Interviewer: The target is a DUF6325 family protein from an unclassified Nocardioides, and the site mixes greasy side chains, acidic groups and loop backbone. How does a small helical binder cover the first while finding polar partners for the rest?
The target sequence: MADDDAGVRRAVGLPAPDLDLVEYVVITLGGLSGAVTVARALKELVEASRLRILDLVAVVTDAEGHYTSIEPESVPGLAALHGVDGEVGGLLSEDDIALACGALKPSTSALILVVEDRWAQLLSDAAREGGGRIVGGERIPRHRIAQSLRAAGYRTADVYQEGV
The starting minibinder: NEEEEARKRGGIMPFIKALKEFLEIVRRMLKDEGIKISDETFVRMLIAYMRSQGFSDEAIERYKNFALRLFRSLKARL

Co-folded model of the target and the binder:
Amino acid sequence: MADDDAGVRRAVGLPAPDLDLVEYVVITLGGLSGAVTVARALKELVEASRLRILDLVAVVTDAEGHYTSIEPESVPGLAALHGVDGEVGGLLSEDDIALACGALKPSTSALILVVEDRWAQLLSDAAREGGGRIVGGERIPRHRIAQSLRAAGYRTADVYQEGV
Amino acid sequence: NEEEEARKRGGIMPFIKALKEFLEIVRRMLKDEGIKISDETFVRMLIAYMRSQGFSDEAIERYKNFALRLFRSLKARL
């Protein structure tokens, strides 16, 4: 009936994501009610073109550690983030969700995201212009940073305080 | 074979890793060798490549439209 129209309309949308800037992020929460503040920050970043959300899943674990996926439309504050222009949900497989949930404590909530870090687009373009590319990155846990600073003779409190 | 098991399951991050490698091959064909590739040919090549990397047909179908979008963007930049 409208197969050709549907196909043409689906080709119109946002530019394709920069795969060098795509990352998988898990944000733990005390409960899904805490998602409101995260959603507000995500909305601001998306509106400022600092981030693009490619997929988003909410999860909860029970007291035994079994997880349940929650549709973002059912979580207050997240509904406006779902269905970003030109994006198709479903990039996170059930195996992706299970892997992320395996690292969660029992009785916890989390948001699982696939995002494009658009705030780094200028850097990604510059790297390619220079004949290279961004190949990786990781977040260093805060306890690892404090450990390294203590080995070098710094105190964690000195790093935190803006004592200048 | 743990990497093969992960690719069989077809999660997003193994797929993106393989897709980056495949798109670089395609970019060289388009730009350096002047080879024209239709959307239909790209999809056939994508399926063959991802099967050779151990991805299931279910995973390939899940990400096929995402990959095609990236290919169209690549063509437009060249």

Designer: The structures and effects described here are a structural model's predictions, plausible but unverified. At the start, the binder's second helix lays I12, M13, I16 and L19 against the target, while K20 pairs with target D20. Its fourth helix meets the loops around target L19 and L91. This design is our baseline, and any candidate that improves on it takes its place.

Interviewer: Is the Y63R variant a stronger binder?

Designer: Yes, it is predicted to be stronger. The tyrosine, on the fourth helix, packs against target L91 and hydrogen-bonds to its backbone. Arginine does both and adds a salt bridge to target D96, the likely source of the gain. Binder G10 also picks up a backbone hydrogen bond to target S93. Y63R joins the baseline.

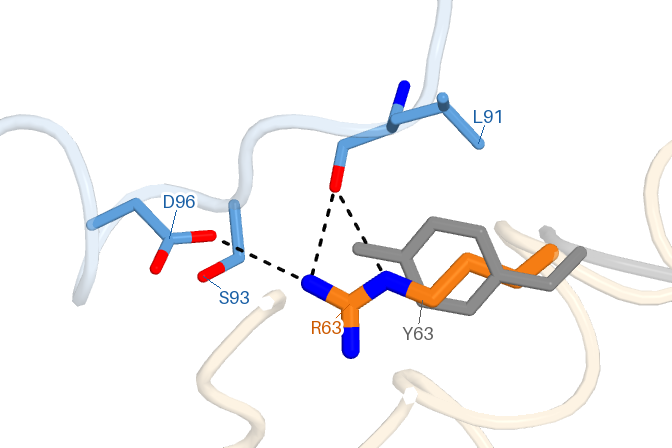
Y63R beside target L91, S93 and D96, with the old side chain gray, the new one orange and target residues blue. Here and below, any dashes link polar atoms that lie close in one sampled model; a bond that most other predictions lack is treated as absent in the text.

Interviewer: Does the M13Y variant lose affinity for the target?

Designer: Yes, in the model it does. The methionine rests on target E23 and Y24, while tyrosine finds no lasting contact. A flexible chain probably follows this strand better than a rigid ring can. M13 stays.

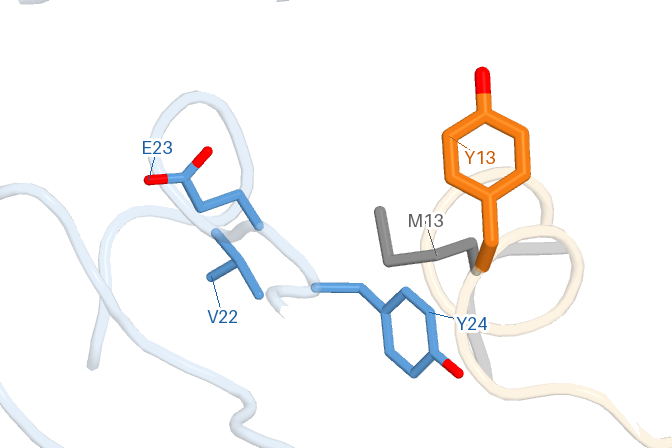
M13Y with target V22, E23 and Y24.

Interviewer: Before I put L70V on the order sheet, does it hurt binding?

Designer: No, it is expected to help. Leucine on the fourth helix touches target A16, P17 and L19, and valine keeps only L19. Less contact does not explain a gain, though a smaller side chain may sit more easily against this loop. V70 is carried forward.

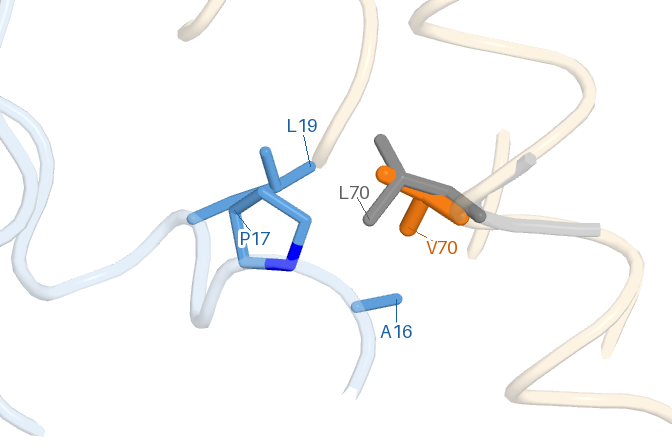
L70V with target A16, P17 and L19.

Interviewer: Suppose E2R is introduced. What happens to binding?

Designer: The prediction is that it improves. Neither residue at this first-helix position holds a contact with the target, and binder R9 even loses its packing on target D95. Trading a negative charge for a positive one might suit an acidic target from a distance, but that is conjecture. E2R enters the baseline.

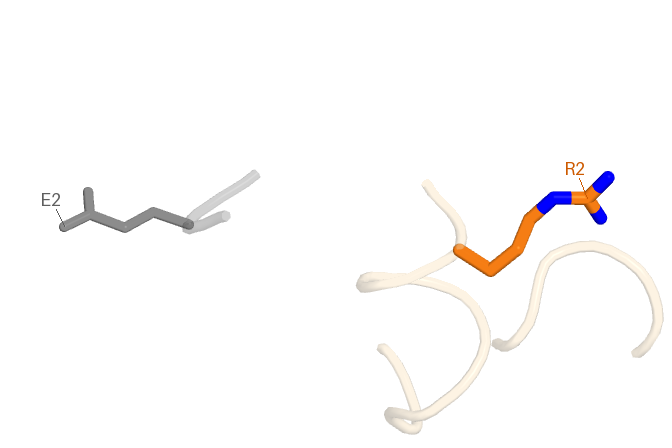
E2R, with the old binder laid onto the new pose and no target residue near enough to draw.

Interviewer: Is the P14G candidate a stronger binder?

Designer: No, it is modelled as weaker. Neither residue has a steady target contact, yet binder G10 loses its hydrogen bond to target S93, and binder R62 comes off target L92. Proline restricts the backbone and glycine frees it, so the substitution may loosen the start of the second helix. We keep P14.

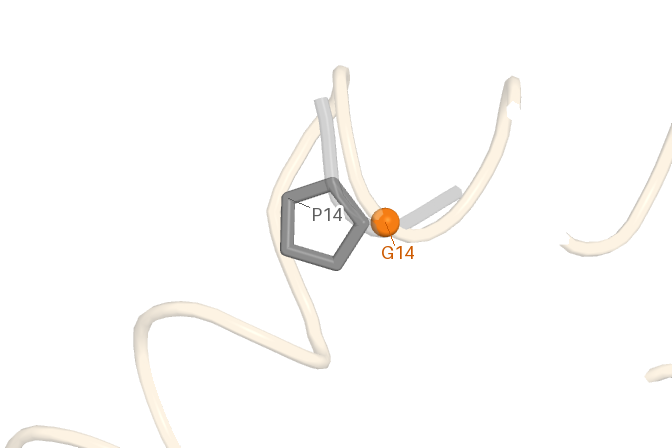
P14G, with no target residue close enough to be drawn.

Interviewer: Does I12N cost affinity?

Designer: Yes, the predicted loss is large. The isoleucine packs against target V114 and D96 and makes a backbone hydrogen bond to D96. With asparagine, the model cannot place the binder reliably, so there are no new contacts to read. Presumably a polar amide is a poor replacement for a hydrocarbon anchor. I12 remains.

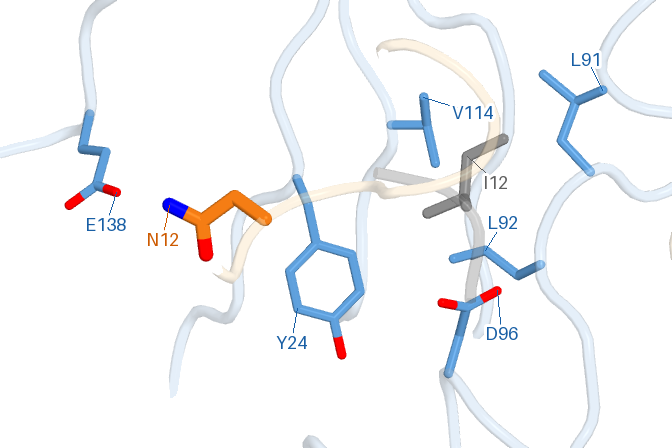
I12N laid onto the earlier design's pose, among target Y24, L91, L92, D96, V114 and E138.

Interviewer: Before I order G10F, does it hurt binding?

Designer: Yes, predicted binding suffers. This loop glycine makes backbone hydrogen bonds to target S93 and D95, and phenylalanine keeps neither. Binder R7 gains a salt bridge to target D95 and binder K8 reaches target L99, apparently without making up the loss. The loop may need glycine's small size or backbone freedom to lie close, and the baseline keeps it.

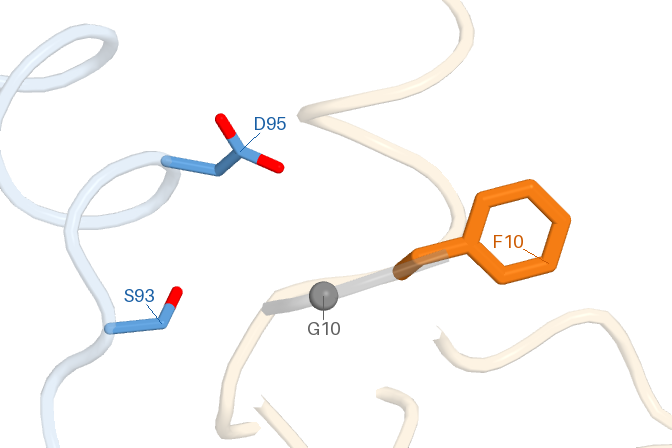
G10F with target S93 and D95.

Interviewer: Suppose we introduce R69L. What happens?

Designer: Probably little, according to the model. The arginine, on the fourth helix, sits near target R52, a like charge. Leucine removes that pairing but only grazes target A11, A16 and P17. Relieving the repulsion seems insufficient by itself, and the baseline is unchanged.

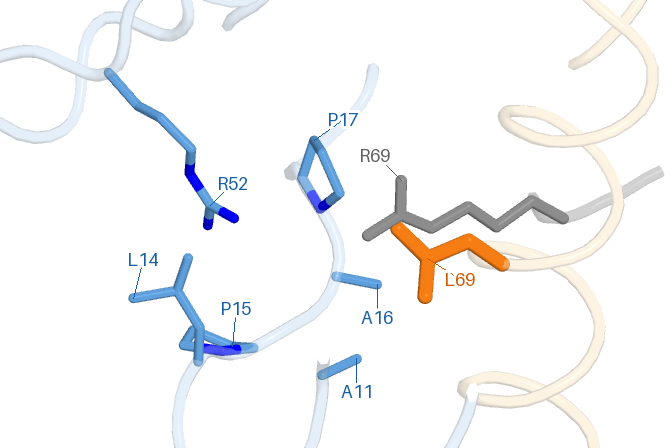
R69L with target A11, L14, P15, A16, P17 and R52.

Interviewer: Does L19I make a stronger binder?

Designer: No, a weaker one is predicted. Binder residue 19 packs against the target's own L19 as either leucine or isoleucine, and binder I12 and R62 even gain some packing, so the contacts do not explain the drop. Isoleucine branches nearer the backbone, which may suit the second helix less well. Leucine stays.

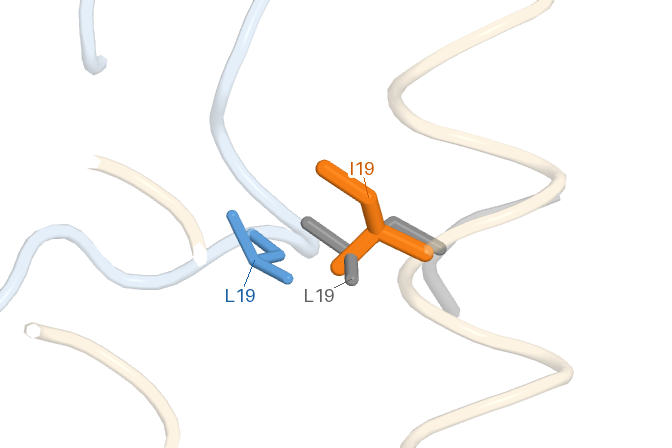
Binder substitution L19I beside the target's L19.

Interviewer: Does the R62Q candidate lose affinity?

Designer: Yes, computed affinity falls. The arginine hydrogen-bonds to the backbone of target G90 and L92 and packs along target L92 and S93. Glutamine preserves the hydrogen bonds but loses the packing. That suggests arginine's length, and perhaps its charge, matter as well as its ability to donate hydrogen bonds. R62 is retained.

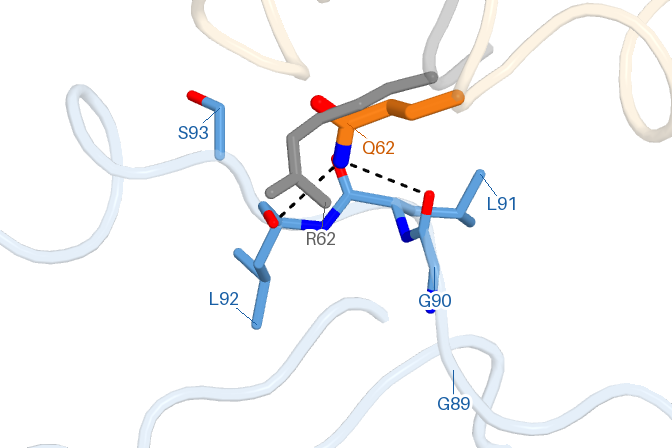
R62Q with the target loop of G89, G90, L91, L92 and S93.

Interviewer: Before R63I goes on the order sheet, does it hurt binding?

Designer: Yes, badly, in the prediction. Isoleucine only brushes target L91, giving up both the hydrogen bond to its backbone and the salt bridge to target D96. Binder G10 and M13 lose contacts too, although binder R9 now pairs with target D95. Tyrosine and arginine both reach that backbone with a donor, so this position seems to want a long polar side chain, preferably positive. R63 stays.

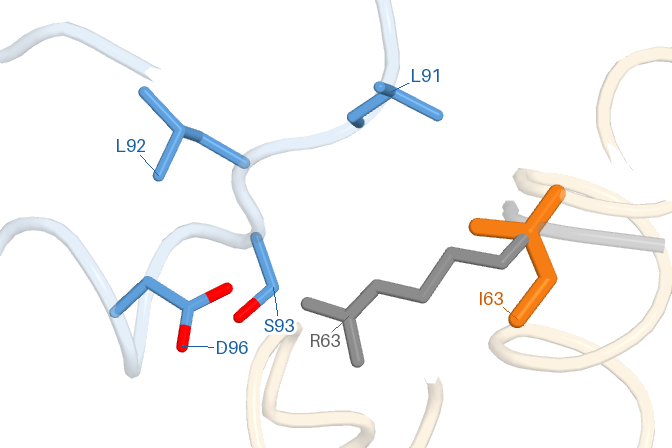
R63I with target L91, L92, S93 and D96.

Interviewer: Suppose R69W is introduced. What happens to binding?

Designer: It is expected to improve. Where arginine faces the like charge of target R52, tryptophan spreads over target A11, L14, P15, A16, P17, V84 and V88, and hydrogen-bonds to the backbone of A11 and L14. Nearby, binder N65 gains a hydrogen bond to the backbone of target E87 and packs on V88. Leucine also removes the charge, to little effect, so the gain probably comes from the broad ring and its hydrogen bonding. W69 joins the baseline.

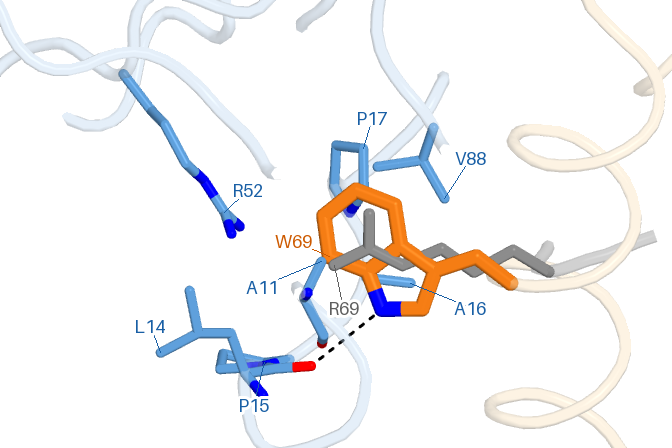
R69W with target A11, L14, P15, A16, P17, R52 and V88.

Interviewer: Is the R9Q variant a stronger binder?

Designer: No, it is predicted to bind about as well. In the current baseline this loop arginine has no lasting target contact, and glutamine makes only a glancing one with target D95. Little seems to be at stake for either, and R9 stays.

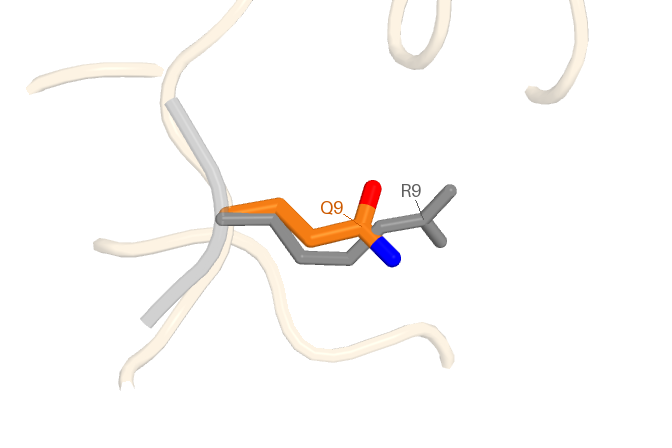
R9Q, with no target residue near enough to draw.

Interviewer: Does I12R lose affinity for the target?

Designer: Yes, the model predicts a severe loss. The isoleucine now packs on target Y24 as well as D96 and V114. Arginine might seem a natural partner for that aspartate, but, as with asparagine, no trustworthy bound arrangement emerges. Both results suggest that this spot needs a nonpolar side chain despite the acid next to it. We keep I12.

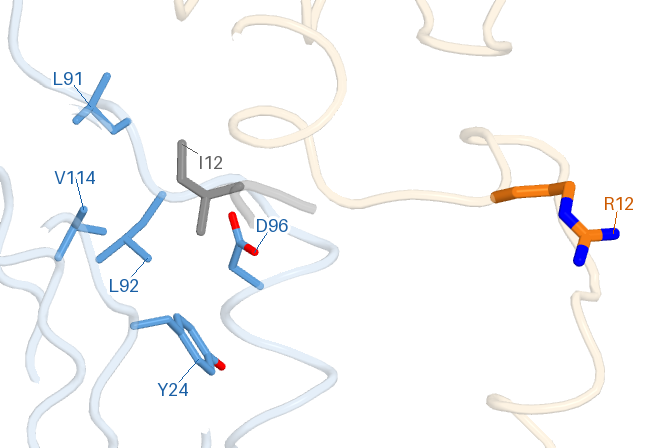
I12R laid onto the earlier design's pose, among target Y24, L91, L92, D96 and V114.

Interviewer: Before I order L23F, does it hurt binding?

Designer: Yes, it is expected to. Leucine on the second helix just skims target L19, and phenylalanine packs against it. Binder E24 also gains a salt bridge to target R133. However, binder I16 comes off target L19, and binder R63 and N65 lose hydrogen bonds to target S93 and E87, respectively. The larger ring may shift the binder enough to disturb those contacts. L23 stays.

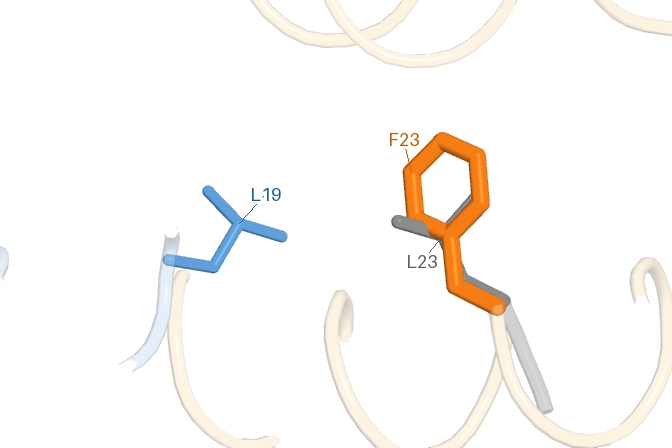
L23F beside target L19.

Interviewer: Which design comes out best overall?

Designer: The one carrying E2R, Y63R, R69W and L70V, which is predicted to bind far better than the start, with a confidently modelled interface.
Its sequence: NREEEARKRGGIMPFIKALKEFLEIVRRMLKDEGIKISDETFVRMLIAYMRSQGFSDEAIERRKNFALWVFRSLKARL

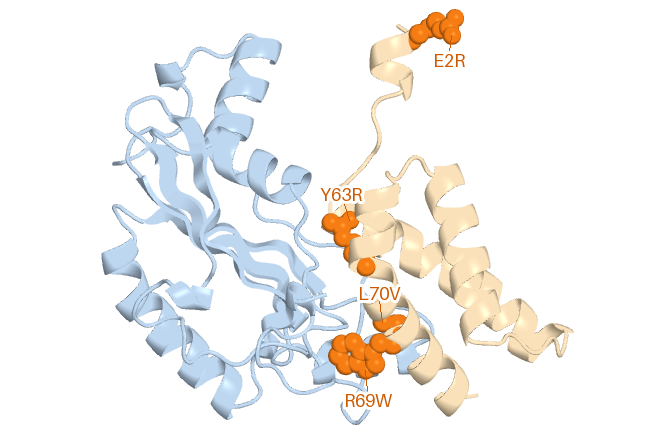
The final complex, with the target pale blue, the binder pale orange and the side chains that differ from the start as orange spheres.

Interviewer: So what does this target want from a binder?

Designer: On the second helix, the predictions favor nonpolar side chains of moderate size: I12 against target Y24 and V114, and flexible M13 along the strand from target V22 to Y24. Binder I16, L19, F66 and V70 gather around target L19, with binder K20 pairing with target D20 alongside. G10 and P14 seem to keep the neighboring backbone in place.

On the fourth helix, they favor arginines at 62 and 63 to engage the target loop from G90 to S93, with R63 also reaching target D96. Position 69 does best with tryptophan, which covers the nonpolar loop surface and bonds to its backbone. Arginine at position 2 is favored too, though no contact explains why.

They argue against polar or charged residues at 12, rings at 10, 13 and 23, isoleucine at 19, glycine at 14, and shorter replacements for the arginines at 62 and 63.